The target is the FAD assembly factor SdhE from Gammaproteobacteria.

Target sequence: MSSSESKEDRKRRLTWQCRRGIKEIEVLIVPFFEKHFDSLSLDEQNNFEEFLKEQDADIFEWFTMRVKPTDPLMAAMVDVILSRMAPGL

Starting nanobody, numbered sequentially along its chain: QVQLVETGGGLVQPGGSLKLSCAASGSISSFDIVGWYRQAPGKQRELVATMFGKFAIISEDSVKGRFTISRDNAKNTVYLQMNSLKPEDTAVYYCNAKTARSDYPQYWGQGTQVTVSS

Folding the sequences together gives this model.
């Protein structure tokens, strides 16, 4: 399917995709998206969109830093999110 | 089994403060996520504050700047400091603890009532 999605439509869709069943990860993801998504490079924005396709349980374990993502792109995205949401940690 | 017991609730005037405590019967450090939910009459239980990893997050916009979450692992206790209380903060406050792994149980306290009324 060919996409003609506008920037506004993309942001609306991603806003919905930031909502999660595990509330604790949502409280990091939503503010990160609202504050930082527009400042990411295009590659980082695409990587964030792929990150949102991961399962809540996996993201949960990644944010607690007990499990590292096996995919280097997911590991980089988790590091970006944590560095922006918890600077100095 | 771990038991969580909340204390520190009560009746307080608008503008007042309360400090809630959640004491755990086991080691609180064995949990990846601890936090506070609240449930007002007729409403769904909502996340108010949580600690996991290096994060201490106040999740409700209406309480940011007024509430602070902290923990003392030596005392197996999680705290919620609530300042500048408003009538809309009236609810039963519940302590919650869980691990990062989906196959482990989560635990809830029985709750403590906070009532903000003149």
């Amino acid at each position: 399917m060919s996409s003609s999605e506008s920037k506004e439509d993309r942001k609306r869709r991603l806003t919905w995709q930031c909502r999660r069943g595990i509330k604790e990860i949502e409280v990091l993801i939503v503010p990160f998206f609202e504050k930082h998504f527009d400042s990411l490079s295009l590659d980082e924005q695409n990587n964030f969109e792929e990150f949102l396709k991961e399962q809540d349980a996996d993201i949960f374990e990644w944010f607690t830093m007990r499990v590292k993502p096996t995919d280097p792109l997911m590991a980089a995205m988790v590091d970006v999110i944590l560095s922006r949401m918890a600077p100095g940690l | 089994q771990v038991q969580l017991v909340e204390t520190g609730g009560g009746l307080v005037q608008p503008g007042g403060s309360l400090k809630l405590s959640c004491a755990a019967s086991g080691s609180i450090s064995s949990f990846d996520i601890v936090g506070w939910y609240r449930q007002a009459p007729g409403k769904q239980r909502e996340l108010v504050a949580t600690m996991f990893g290096k994060f201490a997050i106040i999740s409700e916009d209406s309480v940011k700047g007024r509430f602070t979450i902290s923990r003392d692992n030596a005392k197996n206790t999680v705290y919620l400091q609530m300042n500048s209380l408003k009538p809309e903060d009236t609810a039963v406050y519940y302590c919650n603890a869980k691990t990062a792994r989906s196959d482990y149980p989560q635990y809830w306290g029985q709750g403590t009532q906070v009532t903000v009324s003149s």

All structures and binding outcomes here are computational predictions, and none has been measured.

Trial 1 introduces F55I in CDR2 and K98Y in CDR3, and our model suggests that they hinder recognition of the target. In the starting design, Phe55 lies against target Leu28, Leu82, Met85 and Ala86, while Lys98 forms a salt bridge with target Glu24. The mutations remove an aromatic ring from a hydrophobic patch and a charge from an ion pair. Either could matter, but the variant cannot be placed reliably.

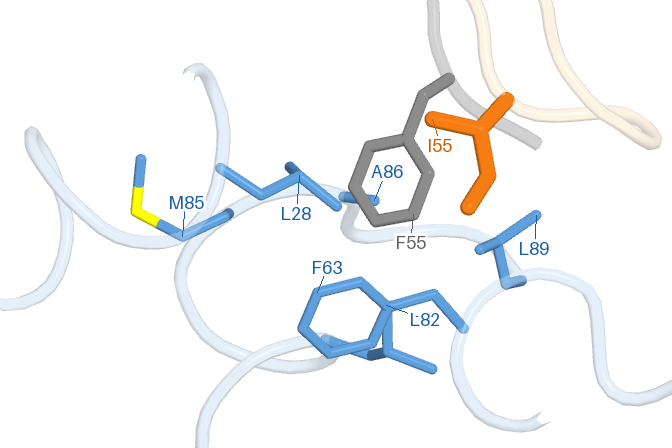
F55I near target Leu28, Leu82, Met85 and Ala86, with old side chains gray, new ones orange and target residues blue. In every panel, a dashed line is a polar contact in that particular model; the description keeps to bonds found in a majority of the models.

Trial 2 makes I33L in CDR1 and N96E in CDR3, which would seem to leave predicted affinity lower. Ile33 rests on target Glu24 and Phe60, and Asn96 only grazes Glu24. A new carboxylate might repel that glutamate, although no dependable structure emerges to check this.

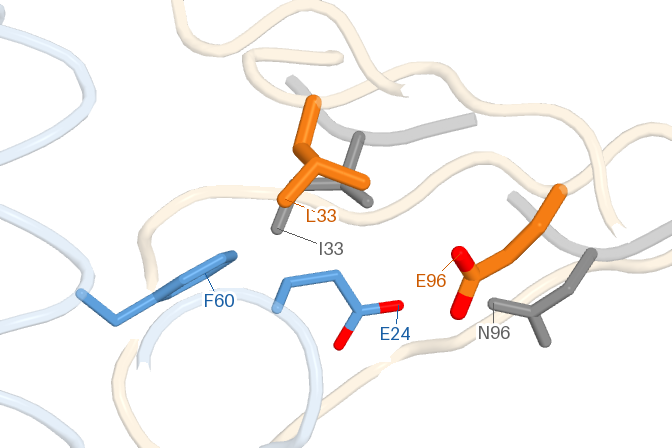
I33L and N96E with target Glu24 and Phe60.

For trial 3, with D32Y, F52Y and T99Y, the model output is greatly impaired binding. Asp32 in CDR1 gives up its salt bridge with target Arg66. Phe52 in CDR2, which contacts target Glu24, Leu28 and Thr64, gains a hydroxyl that may be costly to bury, and Thr99 in CDR3 grows much bulkier near target Phe60. The new arrangement is uncertain.

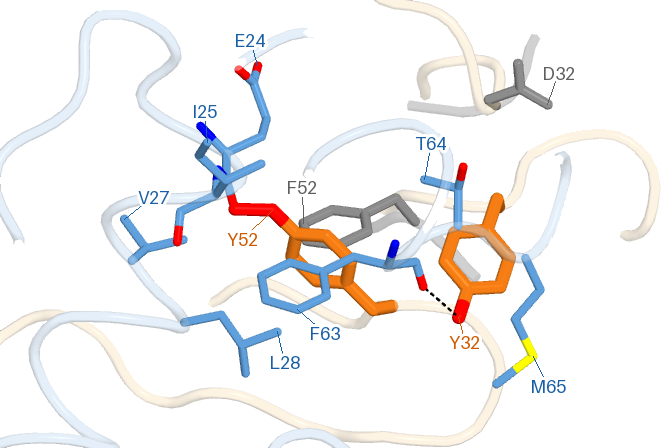
F52Y and D32Y with target residues including Glu24, Leu28 and Thr64.

After T50Y and S102L in trial 4, predicted affinity stands far below that of the incumbent, still the starting design. Thr50 in CDR2 sits against target Glu24, whereas Ser102 in CDR3 just brushes target Ala57. Tyrosine may crowd the glutamate, but the model finds no convincing complex.

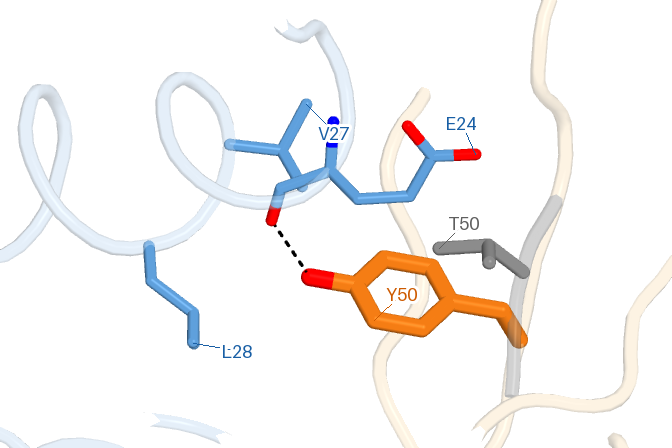
T50Y with target Glu24, Val27 and Leu28.

Trial 5 tests A100G and R101G in CDR3, and predicted affinity goes up. Ala100 rests on target Phe60, Glu61 and Thr64, while Arg101 makes little contact. Gly100 touches the target only lightly, but Gly101 forms a backbone hydrogen bond to target Glu61. Binder Ile33 also gains contact with target Thr64, and Lys98 with Glu24, although Asp32 loses its close packing against Arg66. Glycine's conformational freedom may let the loop settle better. This variant becomes the incumbent.

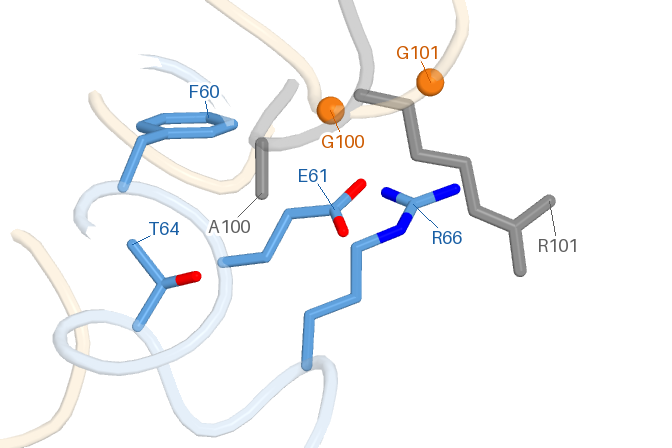
A100G and R101G with target Phe60, Glu61, Thr64 and Arg66.

Judged against the incumbent, F55L and S59T in trial 6 confer greatly diminished binding in the model. Both are in CDR2, where leucine replaces the ring on the target's Leu28, Leu82 and Met85 patch and threonine adds a methyl beside target Val27. Poorer filling of the patch is plausible, though the variant's position is unresolved.

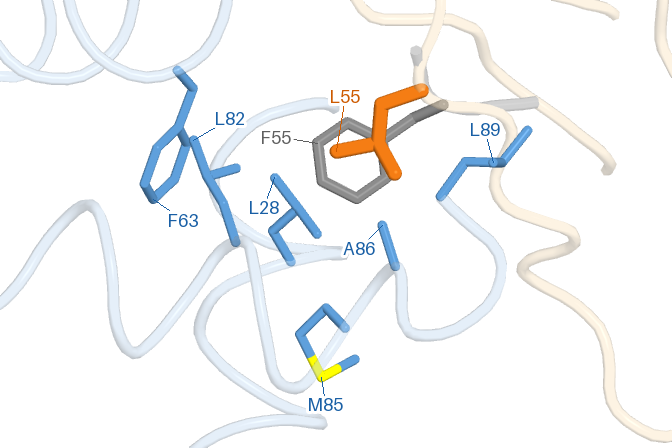
F55L with target residues including Leu28, Leu82, Met85 and Ala86.

Trial 7 combines T50V and G101L, and our model suggests that they severely hinder recognition. Valine keeps the shape of Thr50 but offers no hydroxyl beside target Glu24. Leucine may disfavor the backbone conformation that lets Gly101 bond to target Glu61. Both explanations are tentative, since no reliable complex is predicted.

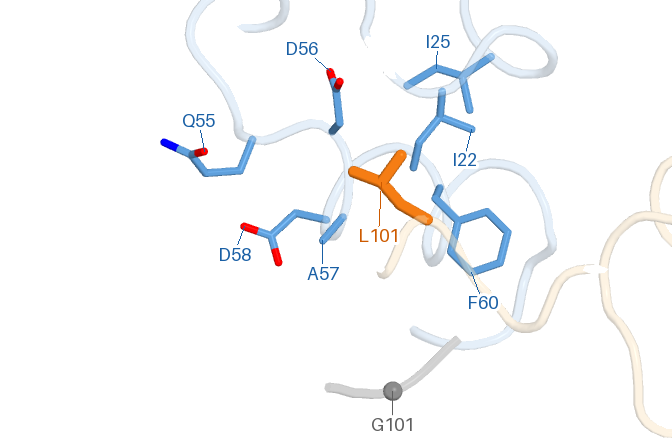
G101L, laid onto the earlier design's pose, with target residues including Asp56, Ala57, Asp58 and Phe60.

In trial 8, G100E and Y104E in CDR3 would seem to leave computed affinity lower. Glu100 makes closer contact with target Phe60, but Glu104 keeps no lasting contact where Tyr104 covers target Ile22, Ala57 and Phe60. The binder shifts, and its Asp32 and Ile33 leave target Thr64. A carboxylate is probably a poor substitute on this nonpolar surface.

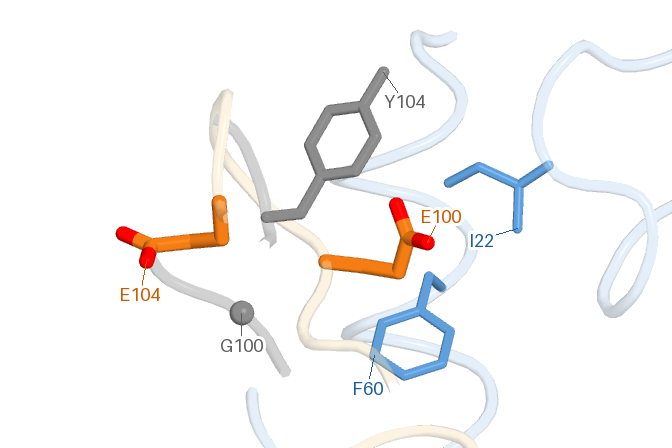
G100E and Y104E with target Ile22 and Phe60, the old binder laid onto the new pose.

Trial 9 brings D32L, F52Y and G100K, for which the model reports much weaker binding and no trustworthy structure. As in trial 3, the salt bridge from Asp32 to target Arg66 is removed while Phe52 becomes more polar, so those effects remain entangled. Lys100 also puts a positive charge at a position near Arg66.

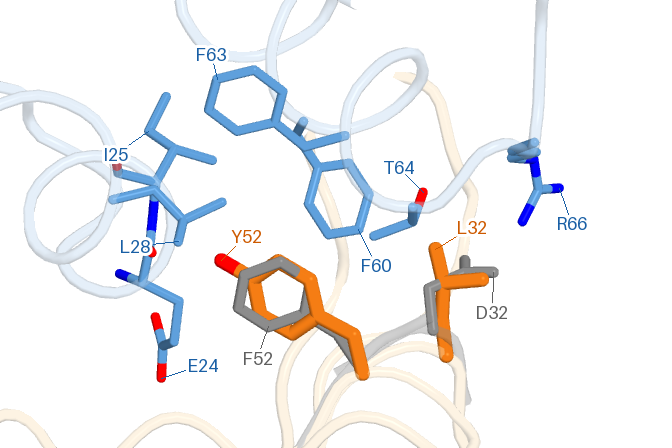
F52Y and D32L, laid onto the earlier design's pose, with target residues including Glu24, Leu28, Phe60 and Arg66.

With I33V and Y104A in trial 10, predicted affinity stands below the incumbent's. Val33 keeps target Glu24 and Phe60 but loses Thr64, and Ala104 makes none of the tyrosine's contacts. Binder Asp32 and Phe52 gain some packing, while binder Lys64 comes near the like charge of target Lys35. Together with trial 8, this suggests that position 104 needs hydrophobic bulk.

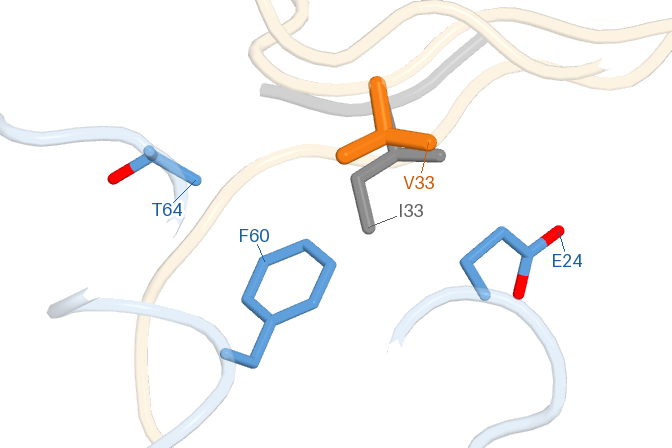
I33V with target Glu24, Phe60 and Thr64.

Trial 11 makes I33T and V34S in CDR1 and I57L in CDR2, and predicted affinity rises. Thr33 keeps the same partners as Val33 does, though its polarity may better suit target Glu24. Position 34 has no persistent target contact before or after. Leu57 extends from target Val27 to Leu28, which binder Phe55 leaves, and binder Phe52 reaches target Phe60. No single mutation can be credited, and all three enter the incumbent.

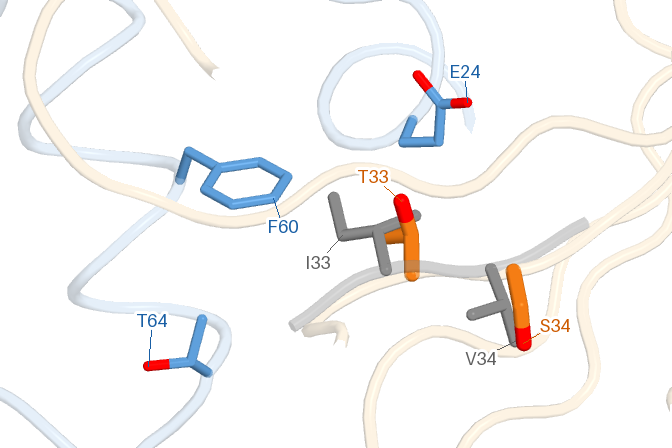
I33T and V34S with target Glu24, Phe60 and Thr64.

Against that incumbent, T99H and Y104I in trial 12 confer improved binding in the model. His99, like the threonine, only skims target Phe60. Tyr104 by now rests on target Ala57 alone, whereas Ile104 covers Ile22, Ala57 and Phe60. Binder Phe55 regains target Leu28, and Lys98 gains Phe60. A compact hydrophobic side chain may fit position 104 well, although the histidine could contribute. Both mutations are carried forward.

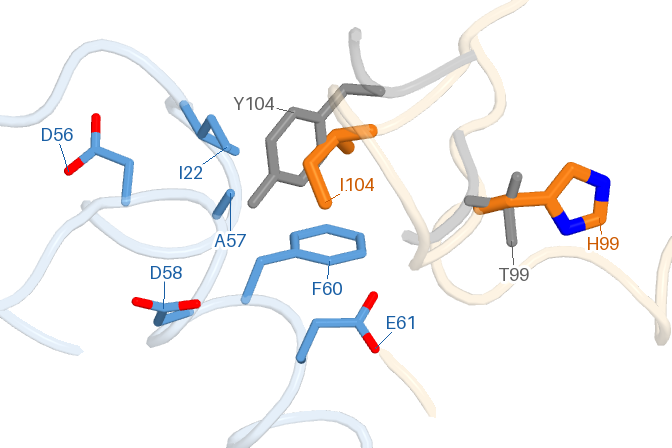
Y104I and T99H with target residues including Ile22, Ala57 and Phe60.

Trial 13 applies T50L, F55L and L57R, and our model suggests that they strongly hinder recognition. These CDR2 mutations put a larger nonpolar group beside target Glu24, remove the ring from the Leu82 and Met85 patch, and bring a charge to Val27 and Leu28. Each looks chemically unfavorable, but the variant has no settled placement from which to judge.

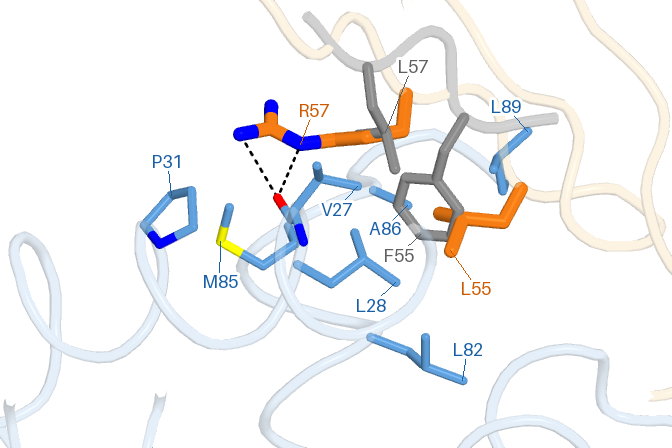
F55L and L57R with target residues including Val27, Leu28, Leu82 and Met85.

In trial 14, T50Y and N96S would seem to leave predicted affinity far lower, again without a reliable structure. Asn96 has only marginal contact with target Glu24, while Thr50 lies directly against it. The resemblance to trial 4 points toward tyrosine being too large at position 50, though it is never tested alone.

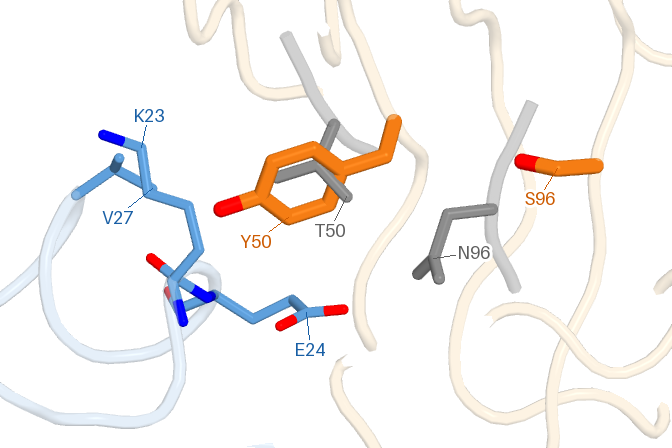
T50Y and N96S with target Lys23, Glu24 and Val27.

For K98R and I104Y in trial 15, the model output is impaired binding. Arg98 preserves the salt bridge with target Glu24 but loses the lysine's contact with Phe60. Tyr104 covers the same residues as isoleucine and adds a hydrogen bond to the backbone of target Ala57. Meanwhile, binder Phe55 loses target Leu28 and Met85, so the added bond may not make up for looser hydrophobic packing.

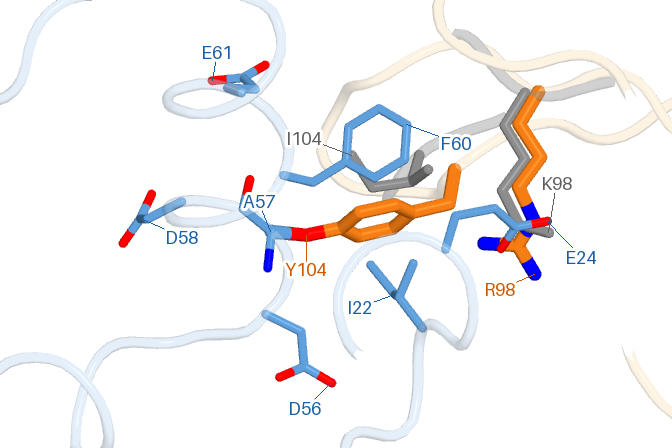
I104Y and K98R with target residues including Ile22, Glu24, Ala57 and Phe60.

After L57F, S59G and K98F in trial 16, computed affinity stands far below the incumbent's. Phe98 retains target Phe60 but cannot pair with Glu24. Phe57 leaves target Val27 for Leu28, Met85 and Ala86, apparently displacing binder Phe55, which loses target Leu28 and Leu82 and picks up Leu89. Binder Phe52 loses target Ile25, and position 59 remains marginal. Both the missing salt bridge and competition between the rings are plausible costs.

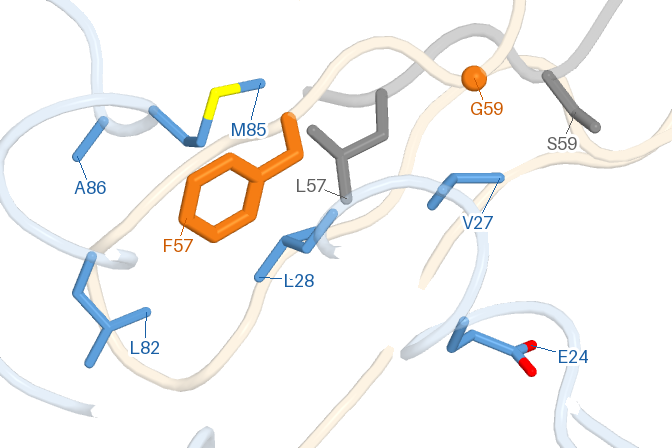
L57F and S59G with target residues including Val27, Leu28, Met85 and Ala86.

Trial 17 pairs F55L with L57Y, and predicted affinity drops sharply. Tyr57 keeps target Val27 and Leu28 and adds a hydrogen bond to the Val27 backbone. Leu55, however, reaches only target Ala86 and Leu89, giving up Leu28, Leu82, Met85 and Pro87, and binder Phe52 again loses target Ile25. This supports the idea that leucine cannot fill the phenylalanine's site.

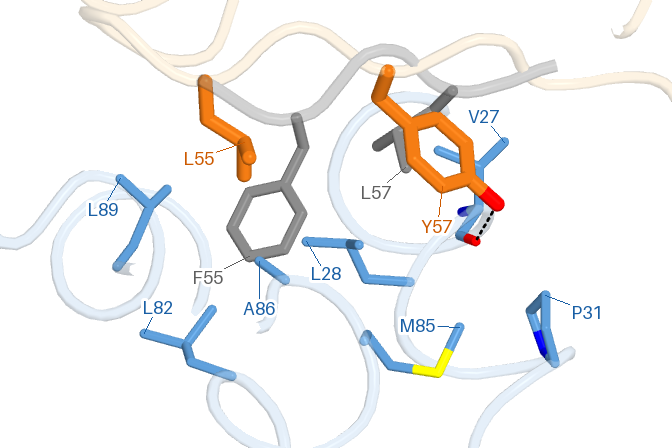
F55L and L57Y with target residues including Val27, Leu28, Ala86 and Leu89.

Judged against the incumbent, F52G and F55Y in trial 18 confer much poorer modelled binding. Glycine removes the ring that spans target Glu24, Ile25, Phe60, Phe63 and Thr64, and Tyr55 brings a hydroxyl to a largely nonpolar patch. Either could be responsible, and the model cannot position the variant with confidence.

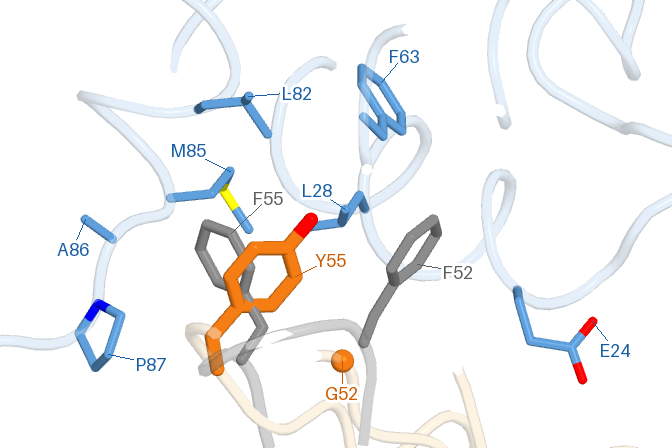
F55Y and F52G, laid onto the earlier design's pose, with target residues including Glu24, Leu28, Phe63 and Leu82.

The best design overall is that of trial 12, carrying I33T, V34S, I57L, T99H, A100G, R101G and Y104I. It is predicted to bind far better than the start, with a confidently modelled interface.

Final sequence: QVQLVETGGGLVQPGGSLKLSCAASGSISSFDTSGWYRQAPGKQRELVATMFGKFALISEDSVKGRFTISRDNAKNTVYLQMNSLKPEDTAVYYCNAKHGGSDIPQYWGQGTQVTVSS

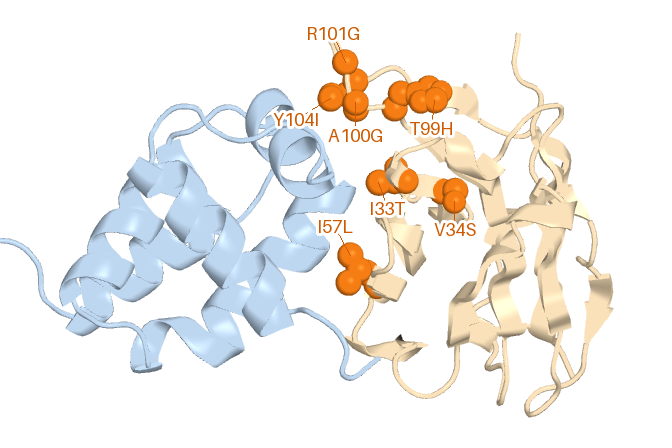
The final complex, with the target pale blue, the binder pale orange and side chains that differ from the start as orange spheres.

The predictions favor a binder that covers this target's hydrophobic surfaces with closely fitting side chains. Phe52 spans target Ile25, Phe60 and Phe63, and Phe55 fills the patch around target Leu28, Leu82 and Met85. Leu57 covers target Val27 and Leu28, while Ile104 covers Ile22, Ala57 and Phe60. Target Glu24 is the polar center, taking a salt bridge from Lys98 and a hydrogen bond from framework Tyr37, with Thr33, Thr50 and framework Leu47 alongside. Asp32 supplies a negative charge for target Arg66, and glycines at 100 and 101 accompany a backbone hydrogen bond to target Glu61.

Because the mutations come in groups, the cautions are inferences. The predictions argue against replacing either phenylalanine or Thr50, removing either salt bridge, putting an aromatic or charged residue at 57, or making 104 small or acidic. They also give no reason to trade hydrophobic coverage for an extra hydrogen bond.